Client: Which surface does this binder cover? The target is a bacterial AtuA-like ferredoxin-fold domain-containing protein, and the binder is a 66-residue miniprotein.

Target: MRIKLYDIAHSRAGDKGNTLTLSLIPYSAEDYPLLCARVTAEAVSHHLQDIVAGEITRYELPNLPALQFVCQQALTGGVTTSLTMDTHGKSLSYALLEMWVETEVNGQGAMDNG

Starting binder: MSEEESKSSKEELKKKVKDQLKDIMKEAKKKAKEDDFDEESVELLLEIIEDAVQDILEFVLERAEN

Consultant: Its two helices lie across the target's strands and adjoining loops. Every structure and binding effect here is computed, and none is measured. Mutations always refer to the binder, and each trial is compared with the incumbent, the best design so far.

Client: What do you predict for target engagement with p.Ile48Lys and p.Ile56Phe?

Consultant: Probably much weaker engagement. In helix 2, Ile48 rests against target Asp15, Lys16, Thr19 and Thr21, and Ile56 against target Ser23, Ile25, Leu64 and Ala66. The variant has no reliable placement, so its contacts are unknown. A charge beside target Lys16 or an oversized ring could be responsible.

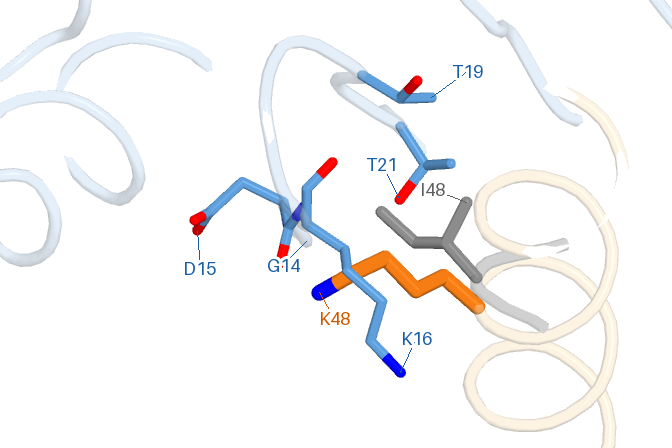
p.Ile48Lys laid onto the incumbent's pose near target Asp15, Lys16, Thr19 and Thr21, with the old side chain gray, the new one orange and target residues blue. Each close-up shows one of several predicted models, with close polar atoms joined by dashes; the text goes by what most predictions agree on, which may be fewer bonds.

Client: How do p.Val17Ile and p.Ile24Thr change affinity?

Consultant: They probably lower it sharply. In helix 1, Ile17 keeps target Leu64 and adds Asn63, but Thr24 holds only Tyr59 of the target's Tyr59 and Leu61 pair. A smaller, polar residue may cover this hydrophobic patch poorly.

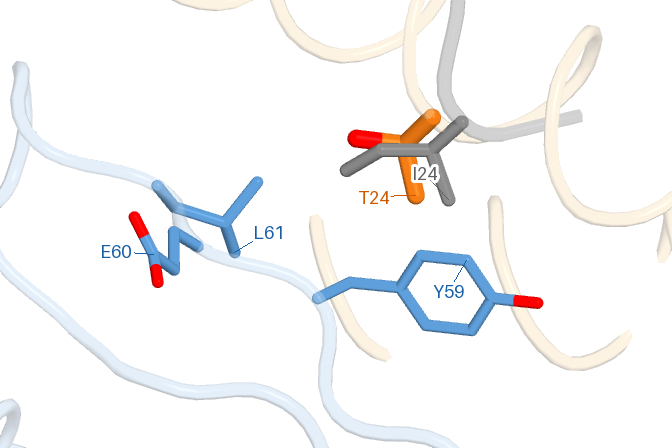
p.Ile24Thr with target Tyr59, Glu60 and Leu61.

Client: Do p.Ala52Val and p.Arg63Leu leave binding unchanged?

Consultant: No, predicted binding falls steeply. Val52 presses on target Thr21 and Gln68, which alanine only grazes, while Leu63 gives up arginine's hydrogen bond to the backbone of target Pro26. Crowding at 52 could matter as well as the lost bond.

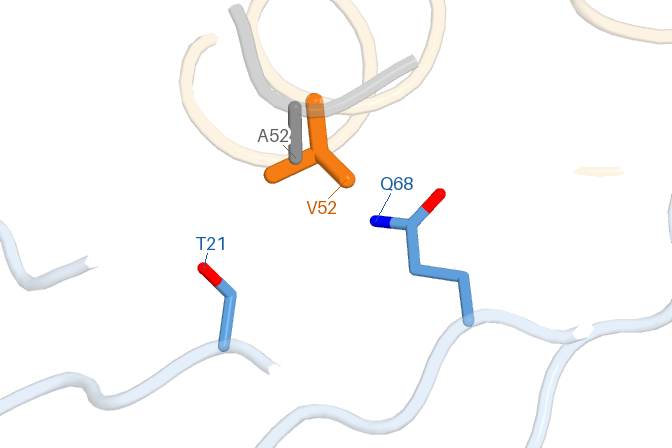
p.Ala52Val with target Thr21 and Gln68.

Client: Does the variant with p.Ile49Thr and p.Arg63Lys outperform the incumbent?

Consultant: No, it is predicted to underperform. Thr49 nearly loses isoleucine's contact with target Val70, plausibly weakening a hydrophobic pairing. Lys63 keeps the positive charge but loses the backbone bond and merely brushes target Tyr27.

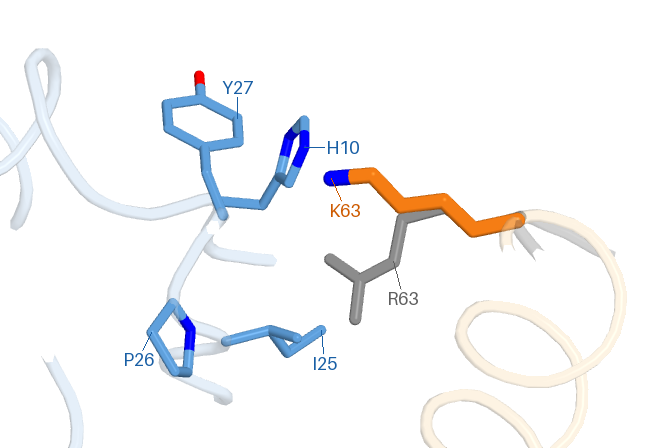
p.Arg63Lys with target His10, Ile25, Pro26 and Tyr27.

Client: Rank p.Asp51Gln with p.Ala52Lys against the incumbent.

Consultant: The incumbent is predicted to bind far more strongly. Asp51 lies just within reach of target Lys16, and Ala52 faces target Thr21 and Gln68. The variant cannot be placed with confidence, but I suspect a long, charged lysine fits badly in alanine's space.

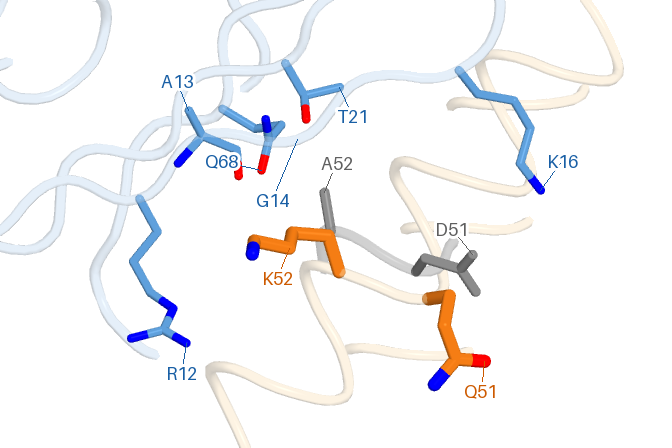
p.Ala52Lys and p.Asp51Gln laid onto the incumbent's pose near target Arg12, Lys16, Thr21 and Gln68.

Client: What is the consequence of p.Ile48Thr and p.Arg63His for engagement?

Consultant: Probably little change. Thr48 keeps target Lys16 and Thr19 but loses Asp15 and Thr21, and His63 makes no lasting contact. Binder Asp51 gains a salt bridge to target Lys16, which may compensate. Neither Ile48 nor Arg63 seems indispensable.

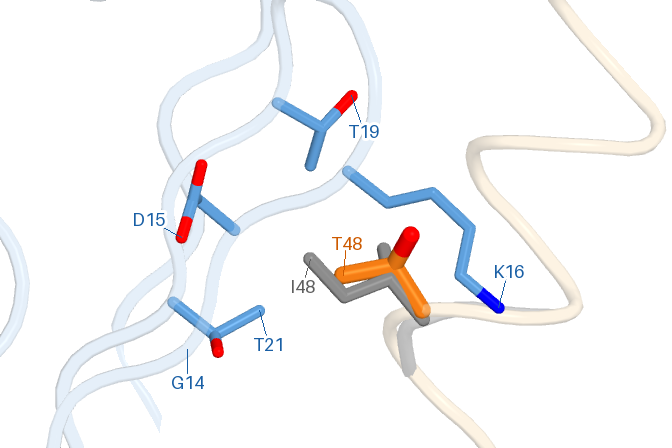
p.Ile48Thr with target Asp15, Lys16, Thr19 and Thr21.

Client: How do p.Lys31Leu and p.Ala32Gln affect affinity?

Consultant: They probably lower it greatly. Lys31, late in helix 1, forms a salt bridge with target Glu55 and leans on Thr57; leucine does neither. Gln32 gains a hydrogen bond to target Gln72, which alanine hardly reaches. The lost charge pair may outweigh that gain.

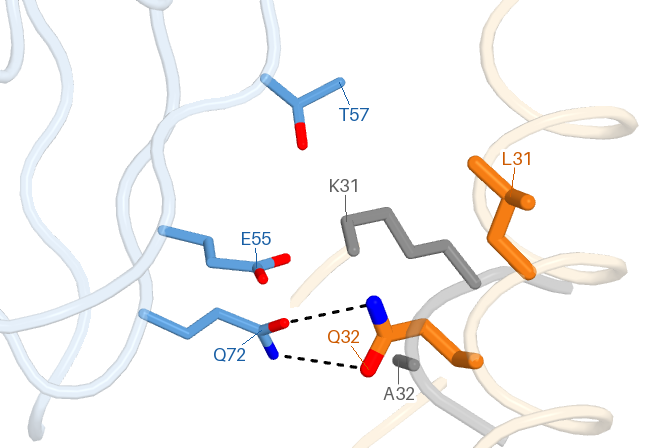
p.Lys31Leu and p.Ala32Gln with target Glu55, Thr57 and Gln72.

Client: Is binding unchanged by p.Ala28Leu and p.Leu57Val?

Consultant: No, computed binding drops a long way. Leu28 meets target Tyr59 more fully than alanine, but the shorter Val57 almost lets go of target Leu64. Binder Leu13, Phe37 and Ile48 also shed contacts, so the helices may be shifting.

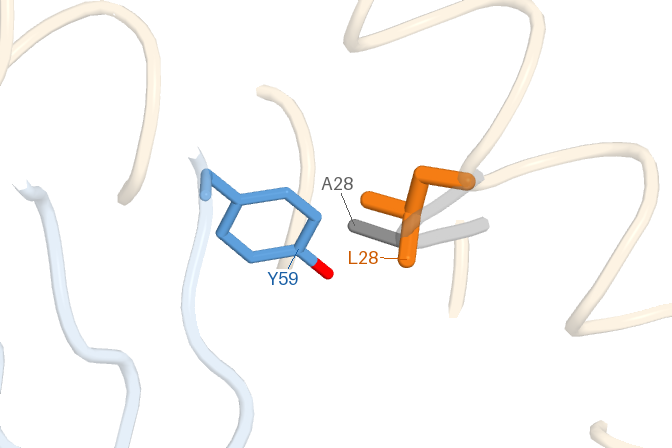
p.Ala28Leu with target Tyr59.

Client: Does p.Gln20Asp with p.Ala28Val outperform the incumbent?

Consultant: No, they are predicted to perform alike. Asp20 keeps glutamine's contacts with target Leu61 and Pro62 and adds hydrogen bonds to the side chain and backbone of Asn63. Val28 settles against target Tyr59. Binder Leu13, Phe37 and Ile48 again shed contacts, perhaps cancelling the gains.

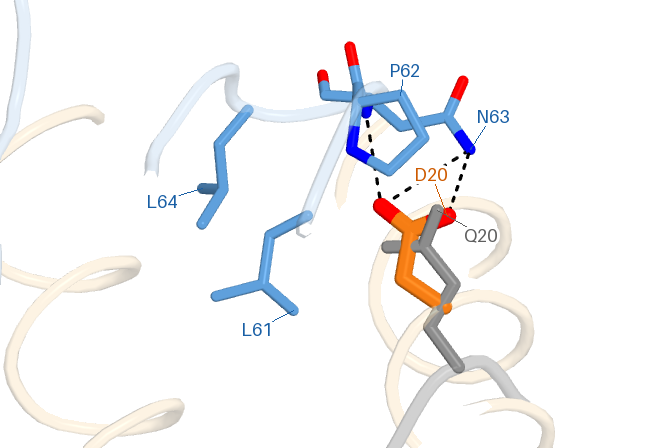
p.Gln20Asp with target Leu61, Pro62, Asn63 and Leu64.

Client: Which binds more strongly, the incumbent or p.Lys31Met with p.Val60Tyr?

Consultant: The incumbent, by a wide predicted margin. Val60 touches only target Leu64, whereas Tyr60 adds Ile25 and Pro65, with a hydrogen bond to the Pro65 backbone. Met31 loses target Glu55 and Thr57. Both uncharged replacements at 31 accompany large drops, suggesting the salt bridge matters, though neither comes alone.

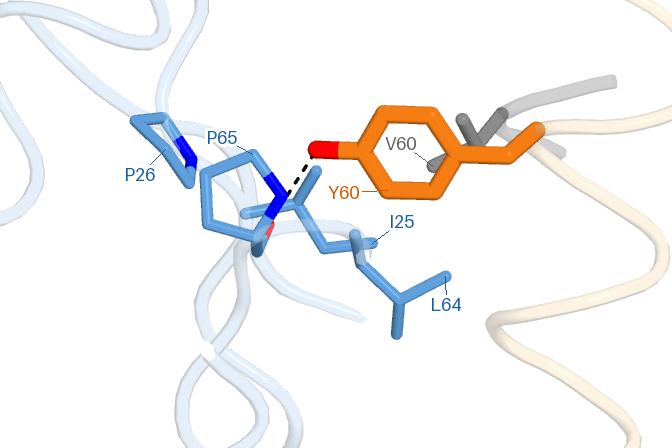
p.Val60Tyr with target Ile25, Leu64 and Pro65.

Client: Predict the effect of p.Ile24Leu and p.Ile56Leu on engagement.

Consultant: Probably weaker engagement. Leu24 retains target Tyr59 and Leu61, while Leu56 retains target Ser23, Ile25 and Leu64 but loses Ala66. Both remain hydrophobic, so isoleucine's shape may matter at one site or both.

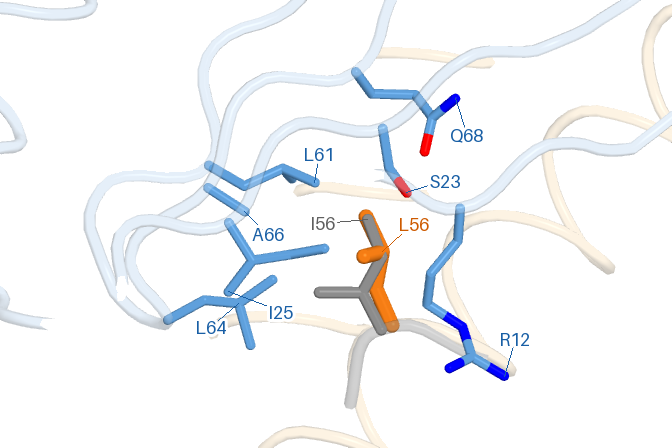
p.Ile56Leu with target Ser23, Ile25, Leu64 and Ala66.

Client: What do p.Ala28Leu and p.Asp51Gly do to affinity?

Consultant: They probably lower it substantially. Here Leu28 skims target Tyr59 just as alanine does, and Gly51 loses the faint contact with target Lys16. Binder Ile24 leaves target Leu61, and the binder's loop residue Phe37 leaves target Gln72 and Gln73. Glycine may loosen helix 2, or leucine may disturb the fit.

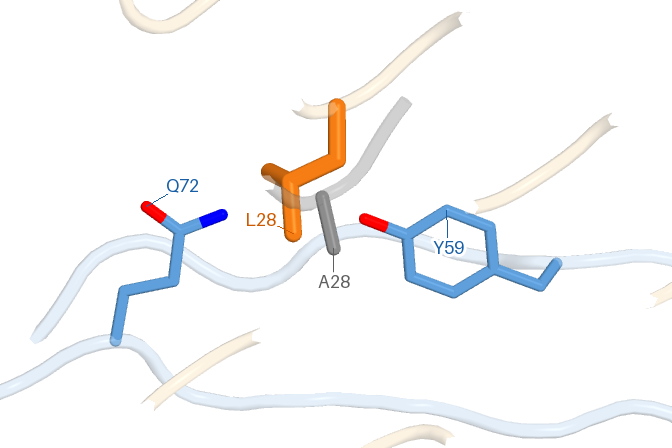
p.Ala28Leu with target Tyr59 and Gln72.

Client: Do p.Val17Thr and p.Phe59Trp leave binding unchanged?

Consultant: No, predicted binding goes up, and both carry forward into a new incumbent. Thr17 keeps valine's contact with target Leu64. Trp59 keeps target His10 and Ile25 and extends to Tyr27, so the larger ring may cover this end of the site better. Binder Asp51 also pairs with target Lys16, while binder Val60 loses target Leu64 and Arg63 its bond to Pro26. Neither mutation can take sole credit.

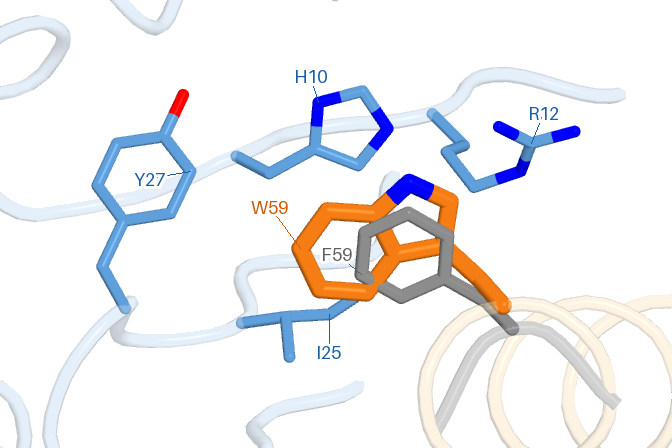
p.Phe59Trp with target His10, Ile25 and Tyr27.

Client: Does p.Leu44Glu with p.Ile48Tyr outperform this incumbent?

Consultant: No, it is expected to underperform. Leu44 lies against target Lys16, but Glu44 finds no stable partner despite its complementary charge. Tyr48 keeps target Lys16 and Thr19 and loses Asp15 and Thr21. The salt bridges from binder Glu47 and Asp51 to target Lys16 also vanish. Threonine at 48 loses the same contacts without an overall drop, so the disruption around the lysine seems the likelier cause.

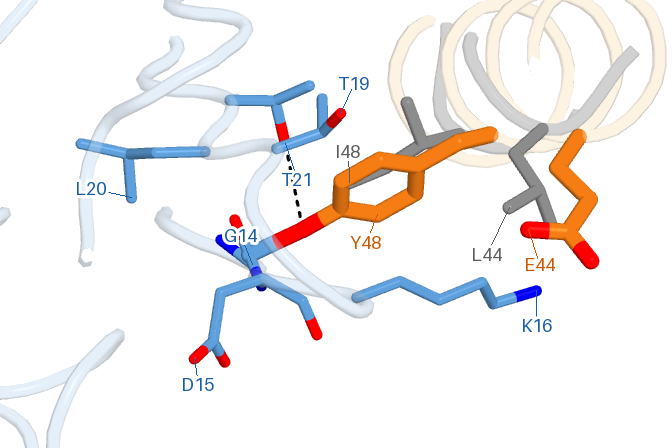
p.Ile48Tyr and p.Leu44Glu with target Asp15, Lys16, Thr19 and Thr21.

Client: Rank p.Ile24Thr with p.Leu44Tyr against the incumbent.

Consultant: The incumbent looks far stronger in the prediction. Tyr44 stays against target Lys16 and adds a hydrogen bond to its backbone, but Thr24 loses both target Tyr59 and Leu61. This repeated drop with Thr24, under a different partner mutation, suggests the patch needs a larger hydrophobe.

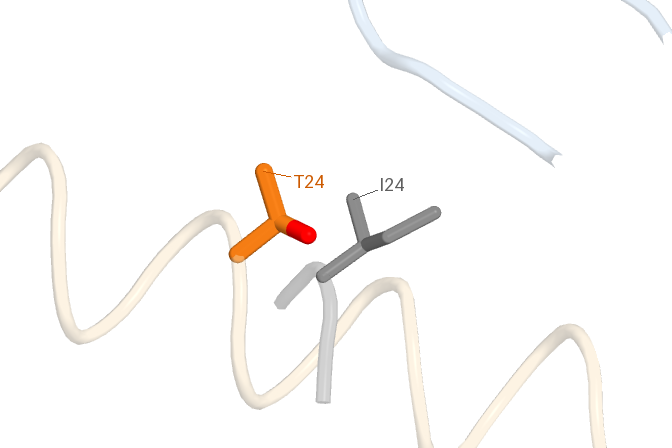
p.Ile24Thr, with the incumbent laid onto the variant's pose and no target residue close enough to be drawn.

Client: What do you expect for engagement with p.Glu27Phe and p.Arg63Glu?

Consultant: Probably far weaker engagement. Phe27 lies against target Tyr59, which glutamate scarcely touches. The incumbent's Arg63 rests on target Tyr27 and donates a hydrogen bond to its backbone; Glu63 does neither. Charge reversal may contribute, but the contacts do not explain so large a drop, given that histidine at 63 seems tolerated earlier.

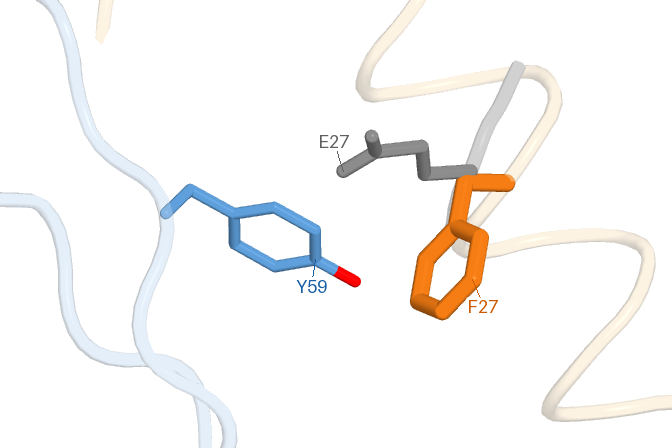
p.Glu27Phe with target Tyr59.

Client: How do p.Leu13Phe and p.Leu44Ile change affinity?

Consultant: They probably raise it, and both are kept. Like the incumbent's leucine, Phe13 sits against target Asn63 and Leu64, and its backbone now forms a hydrogen bond to Asn63. Ile44 preserves the contact with target Lys16, and binder Gln20 regains target Pro62. Helix 1 may be seated better on this loop, though the two mutations' effects cannot be separated.

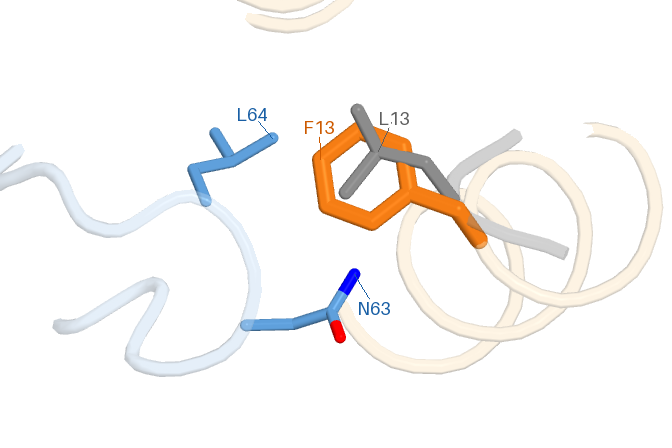
p.Leu13Phe with target Asn63 and Leu64.

Client: Which design is best overall?

Consultant: The one carrying p.Leu13Phe, p.Val17Thr, p.Leu44Ile and p.Phe59Trp. It is predicted to bind better than the start, with a confidently modelled interface.

Final binder: MSEEESKSSKEEFKKKTKDQLKDIMKEAKKKAKEDDFDEESVEILLEIIEDAVQDILEWVLERAEN

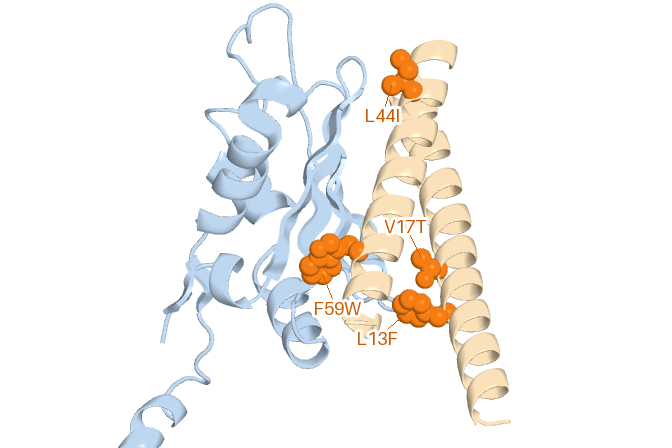
The whole final complex, with the target pale blue, the binder pale orange and side chains that differ from the start as orange spheres.

Client: What does this target want from a binder?

Consultant: The predictions favor a close-fitting hydrophobic centre, although paired mutations make each preference an inference. That means binder Ile24 on target Tyr59 and Leu61, Ile49 on target Val70, and Ile56 among target Ser23, Ile25, Leu64 and Ala66, with Leu57 retained and small alanines at 28 and 52. Valine at 28 and threonine at 48 appear tolerable.

Toward the edges, they favor aromatic binder residues: Phe13 by target Asn63 and Leu64, and Trp59 by target His10, Ile25 and Tyr27. Binder Thr17 supplies a hydrogen bond to target Asn63, and an aliphatic side chain at 44 suits target Lys16. The best design also keeps salt bridges from binder Lys31, Glu47 and Asp55 to target Glu55, Lys16 and Arg12, respectively.

They disfavor threonine at binder position 24, uncharged residues at 31, leucine at 28 and larger side chains at 52. They also argue against trading an established hydrophobic contact or salt bridge for a new hydrogen bond elsewhere.